Scientist: The target is ribosome hibernation promoting factor from Streptomyces. The site spans an exposed strand and a neighbouring helix, and the binder is a 94-residue minibinder.

Target: MDYTLDGENVEITDALRAWVGEKLDTLNAGLATDTLSAQVTLKAEGSEHHALGILWVDGVELSAVPAVGPDVHVAVNRLVDKLSAQLRRHTQRMYGRPK

Starting binder: SLRELKEKFRNAVLEQGYKLAGDKAGVEIMDYNNGDIEVDFYEYDEEEDDDDEENAVELELELSGKSEKEAEKILKKAEKKAQKIIDKIAKKLQ

Computed backbone of the complex, before any changes:
Amino acid sequence: MDYTLDGENVEITDALRAWVGEKLDTLNAGLATDTLSAQVTLKAEGSEHHALGILWVDGVELSAVPAVGPDVHVAVNRLVDKLSAQLRRHTQRMYGRPK
Amino acid sequence: SLRELKEKFRNAVLEQGYKLAGDKAGVEIMDYNNGDIEVDFYEYDEEEDDDDEENAVELELELSGKSEKEAEKILKKAEKKAQKIIDKIAKKLQ
Repeated sequence: MDYTLDGENVEITDALRAWVGEKLDTLNAGLATDTLSAQVTLKAEGSEHHALGILWVDGVELSAVPAVGPDVHVAVNRLVDKLSAQLRRHTQRMYGRPK
Repeated sequence: SLRELKEKFRNAVLEQGYKLAGDKAGVEIMDYNNGDIEVDFYEYDEEEDDDDEENAVELELELSGKSEKEAEKILKKAEKKAQKIIDKIAKKLQ
């Protein structure tokens, strides 16, 4: 799936990028096409790591409260969980009740 | 610009949403192709296997066909409503 990944006070190593990509690919598992794209920003602020994510699916922009964790991996895992739930709710609205 | 007004709205609402602590409630924003916005407020029990949306509250903002000045008024009013909804949910969950 198409995505961008940026860091603010977080080094985006090749290993981190690959790991984040694998996590984001799980969001696409239930979709029929390449209709999903994402923009992810990782921020380190003191002892907290923030993961901000925006999804675009079928031309709709979905956003939610950023995820926070004690390290970047926890923050990303929490972000993916939030986005997965949001995408499921959106899919229910789209297929169960047309918009 | 309308895009900047929407960004300010989104940021303000999501910042208030940090009050919900994320595990029992949340707020989500959908920005549709026609320019309309929907804000959903969820309460859920993380101990359930099923993500129950029984307590969802929705704000629907009809921005399509509106001037920038009309849209600004709609967005500011919606922000105040969102703040009240978030505060009510946060108090209920304490």

Colleague: Every structure and binding effect here comes from computational prediction rather than measurement.

Scientist: Binder D31 shares a backbone hydrogen bond with target E61, their negative charges close together. How's binding affected by D31->I?

Colleague: Positively, the prediction says. Isoleucine keeps the bond and rests against E61, probably relieving repulsion, while binder V27 gains a backbone bond to target V65. This becomes the baseline.

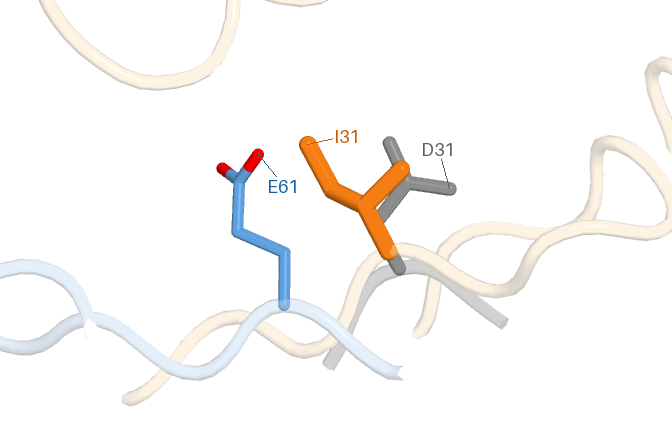
D31->I beside target E61, with the old side chain gray, the new one orange and target residues blue. Only one of the repeated predictions is pictured each time, with dashes for its possible hydrogen bonds; the text counts only contacts that most of the models share.

Scientist: Binder L14 touches target S63, A64 and V65; binder E28 touches target Q86 and salt-bridges R89. What is the expected outcome of L14->F + E28->F?

Colleague: Probably much diminished binding. No reliable pose emerges, so contacts cannot tell us which mutation is responsible.

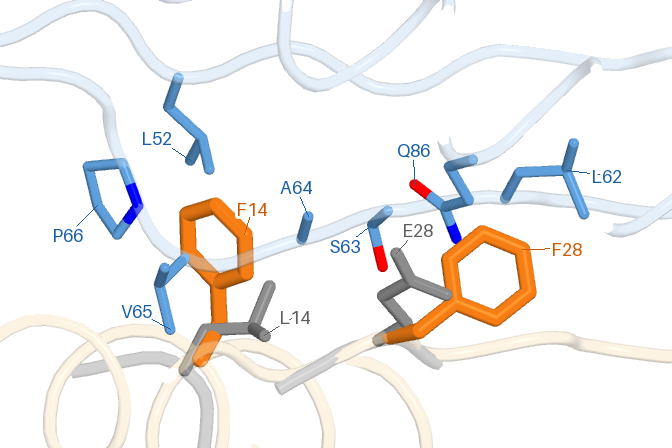
L14->F + E28->F laid onto the baseline pose, near target S63, V65 and Q86.

Scientist: Binder loop residue E53 has no stable target contact. Is binding diminished by E53->D?

Colleague: No, it is predicted to be undiminished. Aspartate keeps the charge and likewise finds no lasting partner.

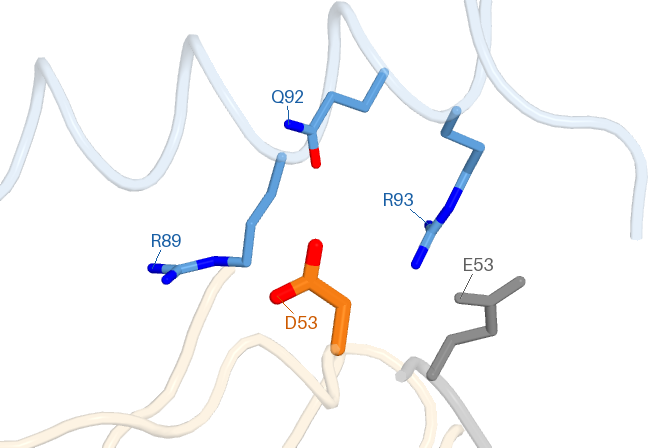
E53->D with target R89, Q92 and R93.

Scientist: Y32, on the binder's first strand, lies against target V60. Characterise the effect of Y32->G.

Colleague: Neutral: predicted binding is essentially unaltered. Glycine only grazes V60, and binder E58 loses its salt bridge to target R93, so both contacts seem dispensable.

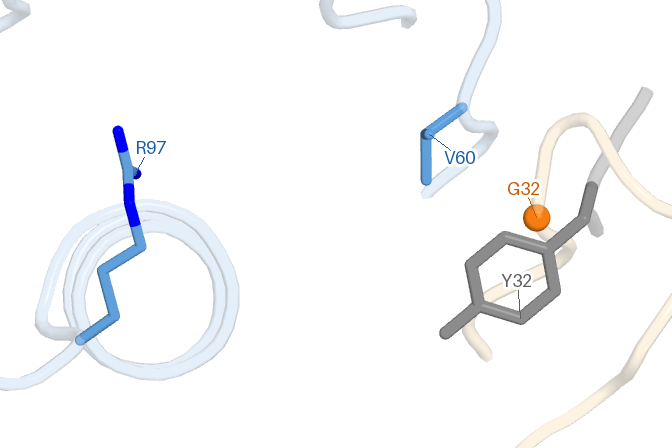
Y32->G with target V60 and R97.

Scientist: How's binding affected by E28->S alone, replacing the strand glutamate that meets target Q86 and R89?

Colleague: Very negatively, in the prediction. Serine still touches Q86 but loses the R89 salt bridge. New contacts elsewhere, including binder D23 with target R78, don't compensate, suggesting that this charge pair matters.

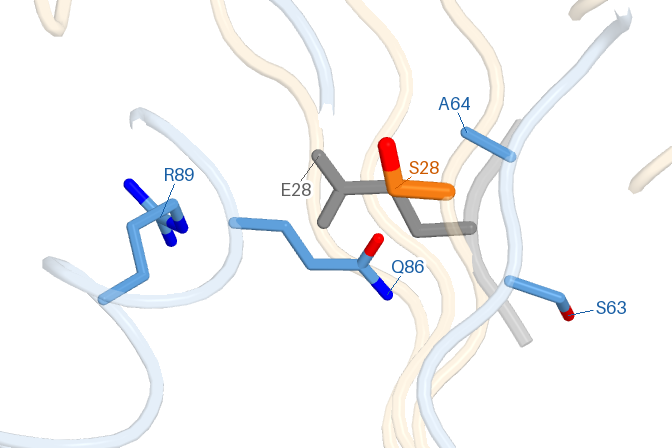
E28->S with target Q86 and R89.

Scientist: Binder V27 touches target V65 and bonds to its backbone. What is the expected outcome of V27->I?

Colleague: Probably unchanged binding. Isoleucine, another branched residue suited to strands, preserves both interactions.

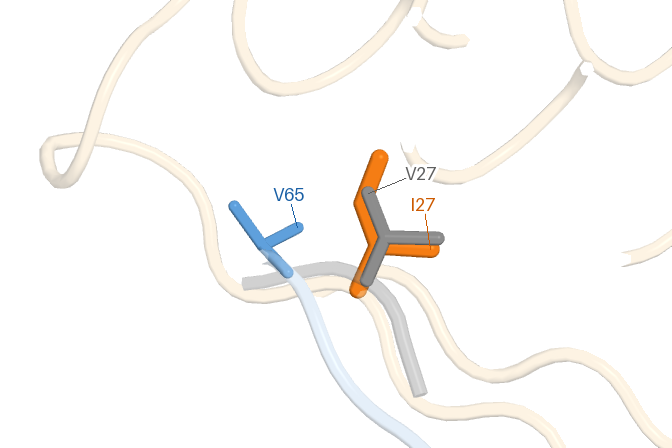
V27->I beside target V65.

Scientist: Binder helix residue Y18 touches target H50 and V68, while binder loop residue N33 touches and hydrogen-bonds to target G59. Is binding diminished by Y18->M + N33->K?

Colleague: No; it is predicted to be enhanced, and this design becomes the baseline. Methionine meets target H50 and P66, lysine bonds to the backbone of target D58 while touching G59, and binder R10 settles against target E61. Flexible methionine may fit better, but the two contributions aren't separable.

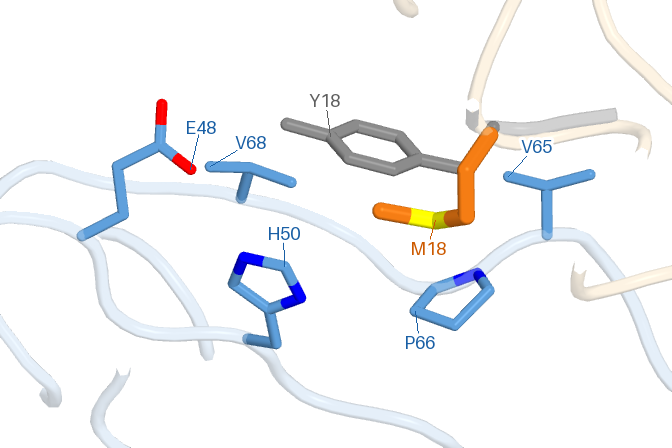
Y18->M with target H50, P66 and V68.

Scientist: Binder helix residue R10 touches target I54 and salt-bridges E61; binder K33 meets target D58 and G59. Characterise the effect of R10->L + K33->N.

Colleague: Unfavourable: predicted binding suffers greatly. Leucine only brushes target E61 and S63, whereas asparagine keeps the loop contacts. The lost salt bridge is the likelier cause, though neither mutation is isolated.

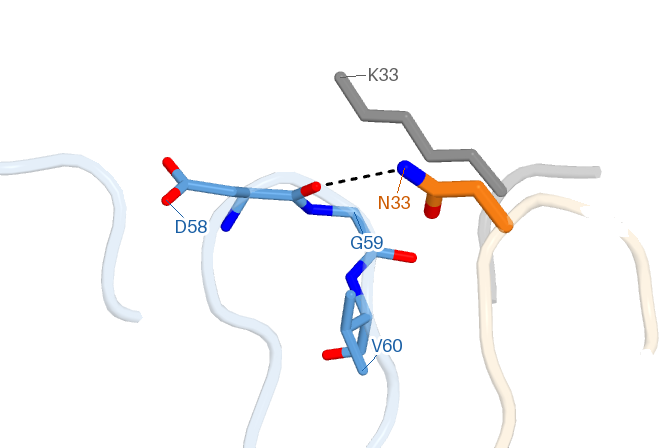
K33->N with target D58, G59 and V60.

Scientist: E79, on the binder's second helix, has no regular target partner. How's binding affected by E79->V?

Colleague: It isn't, really, according to the prediction. Valine also stays clear of the interface.

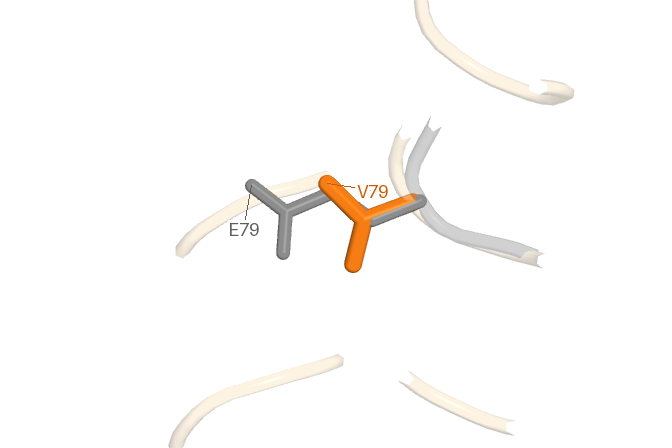
E79->V, with no target residue close enough to draw.

Scientist: Binder I31 rests against target E61 and bonds to its backbone. What is the expected outcome of I31->Y?

Colleague: Probably diminished binding. Tyrosine retains both interactions, but binder R10 no longer nestles against E61. The bulky ring may fit less comfortably.

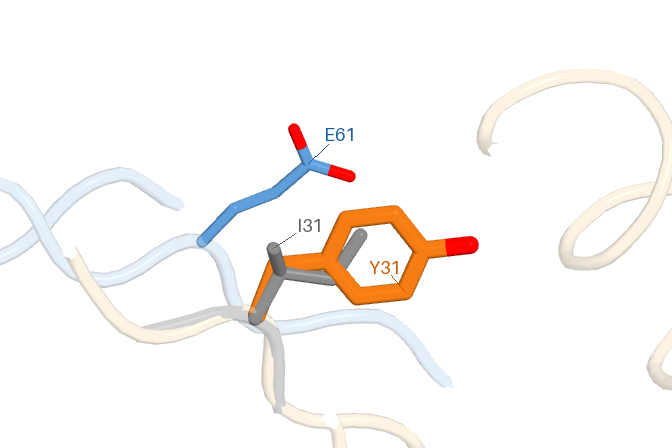
I31->Y beside target E61.

Scientist: Is binding diminished by I31->D, which restores the starting residue at that E61 contact?

Colleague: Yes, predicted binding is diminished. The backbone bond survives, but binder R10 loses its packing against E61, and the two acids presumably repel again.

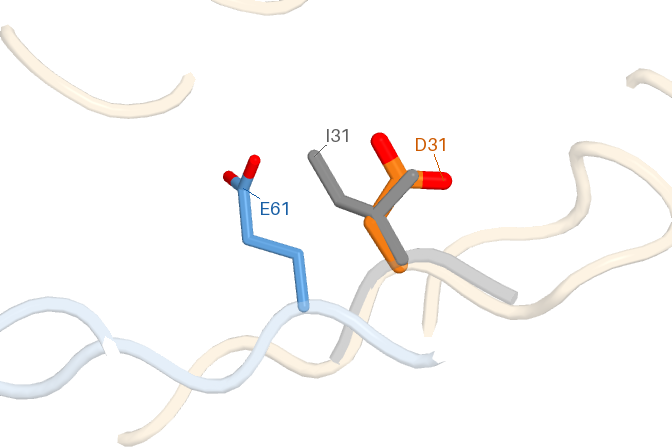
I31->D beside target E61.

Scientist: D51, on the binder's third strand, makes no consistent target contact. Characterise the effect of D51->Y.

Colleague: Favourable: predicted binding improves, making this the baseline. Tyrosine only skims target K82 and R89, but binder E53 now lies against R89 and forms a salt bridge, so the benefit may be indirect.

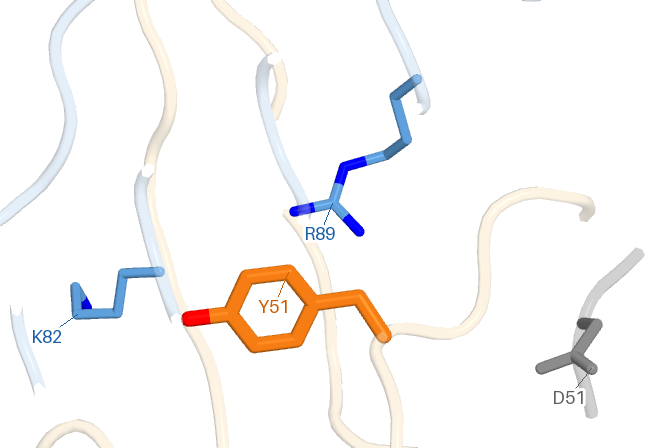
D51->Y near target K82 and R89, with the old binder laid onto the new pose.

Scientist: Binder E79 still sits away from the target. How's binding affected by E79->V on this baseline?

Colleague: Hardly at all, as modelled. Valine again finds no partner. Binder R10 loses its packing against target E61 here too, so that contact alone probably explains little.

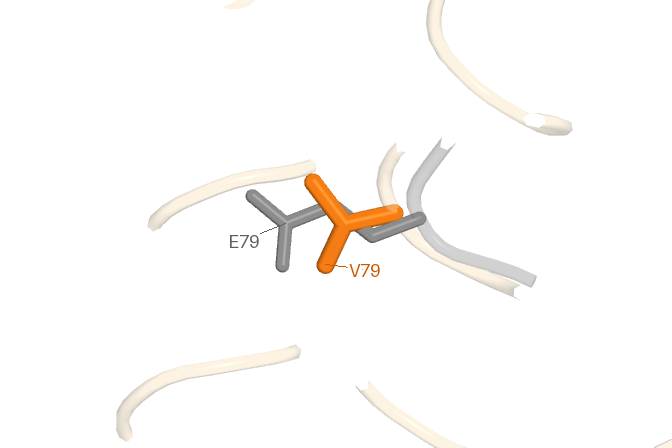
E79->V, with no target residue nearby.

Scientist: What is the expected outcome of I31->L, at the binder position paired with target E61?

Colleague: Probably unchanged binding. Leucine keeps the backbone bond and the packing, suggesting that either medium-sized aliphatic side chain serves. The baseline retains isoleucine.

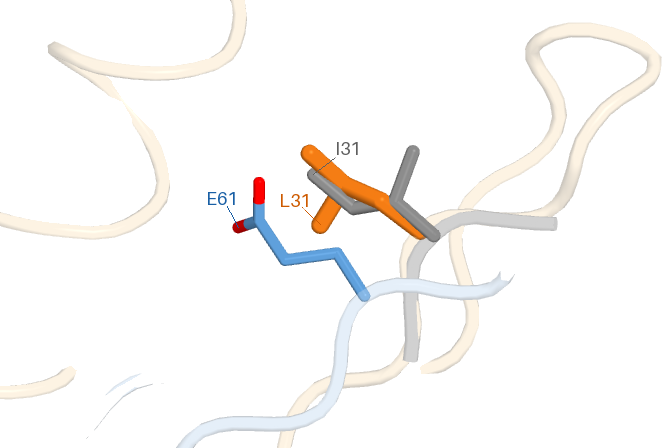
I31->L beside target E61.

Scientist: G17, in the binder's first helix, just grazes target V65. Is binding diminished by G17->L?

Colleague: Yes, sharply, the prediction says. Leucine presses against V65, but binder L14 and M18 lose contact with it, and binder I29 loses its hydrogen bond to target Q86. The added bulk probably wedges the surfaces apart.

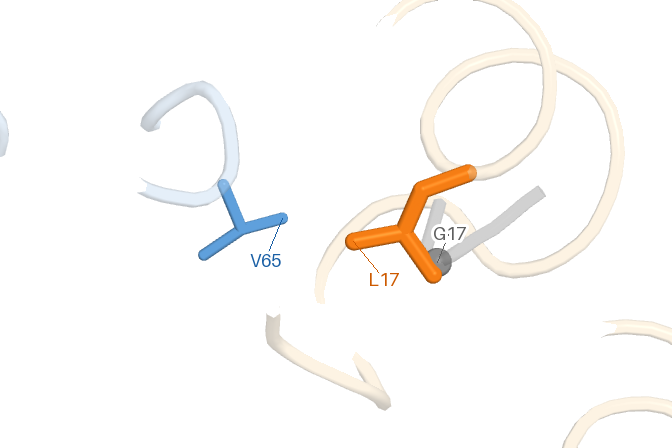
G17->L beside target V65.

Scientist: Binder I31 still lies against target E61. Characterise the effect of I31->D now that the binder carries Y51.

Colleague: Unfavourable: predicted binding suffers again, probably from the same repulsion. The backbone pairing holds and binder L14 gains contact with target S63, but binder I29 loses its bond to target Q86.

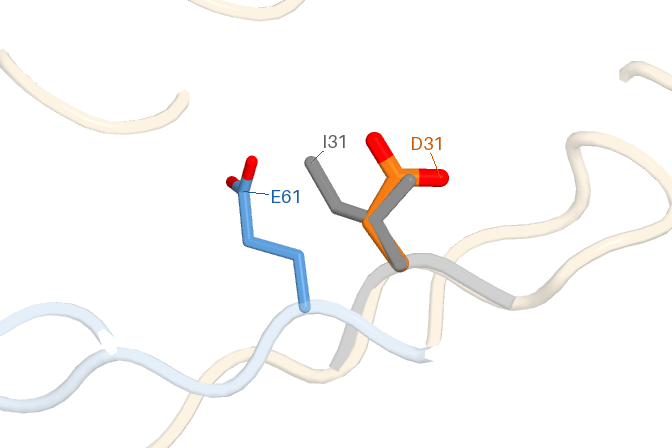
I31->D with target E61.

Scientist: Binder L14 touches target A64 and V65, and binder I31 touches target E61. How's binding affected by L14->F + I31->D?

Colleague: It isn't, really, in the prediction. Aspartate again sits near E61, while phenylalanine spreads across target L52 and S63 through P66. Since I31->D alone is harmful, the broader packing seems to offset it. The baseline stays.

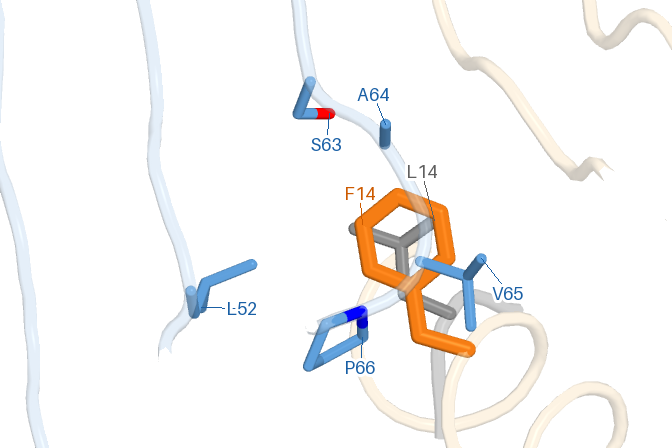
L14->F with target L52 and S63 through P66.

Scientist: The backbone of binder strand residue I29 bonds to target S63 and Q86. What is the expected outcome of I29->K?

Colleague: Probably much diminished binding. Both bonds persist, and binder Y51 even gains one to target K82, so the contacts don't explain the drop. Burying a charge may be the cost.

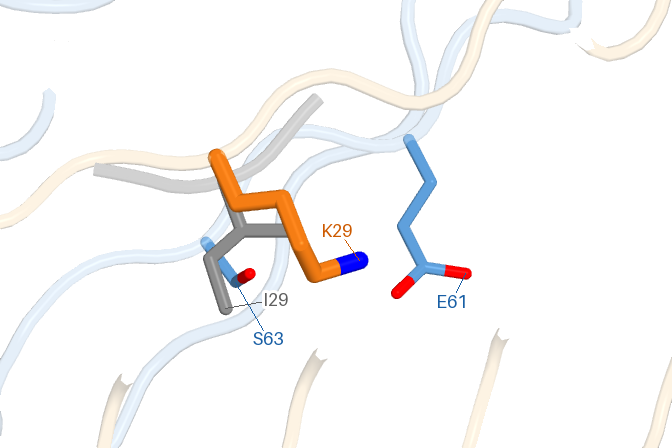
I29->K with target E61 and S63.

Scientist: Which design is best overall?

Colleague: The one carrying D31->I + Y18->M + N33->K + D51->Y. It has a confidently modelled interface and is predicted to bind far better than the start.

Final binder: SLRELKEKFRNAVLEQGMKLAGDKAGVEIMIYKNGDIEVDFYEYDEEEDDYDEENAVELELELSGKSEKEAEKILKKAEKKAQKIIDKIAKKLQ

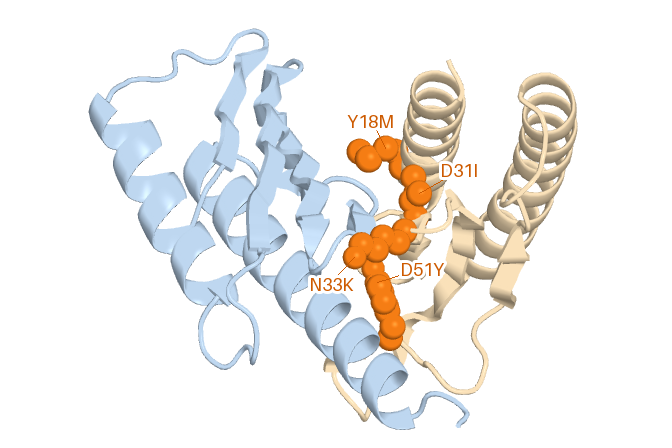
The final complex, with the target pale blue, the binder pale orange and side chains that differ from the start as orange spheres.

Scientist: What does this target want from a binder?

Colleague: The predictions favour a strand whose positions 27, 29 and 31 pair with the backbone of target V65, S63 and E61. They prefer valine or isoleucine at 27, isoleucine over lysine at 29, and isoleucine or leucine at 31. On the binder's helix, they favour hydrophobic side chains at 14 and 18 around a small G17, with M18 supported only together with K33.

They also favour complementary charges: binder R10 against target E61, and binder E28 against target R89. Binder E38, D40, D50 and E53 form further salt bridges with the target's R88, R89 and R93 patch, where tyrosine at binder position 51 seems to help. Avoid an acid or aromatic ring at 31, bulk at 17, a positive charge at 29, and losing the salt bridges made by binder R10 and E28.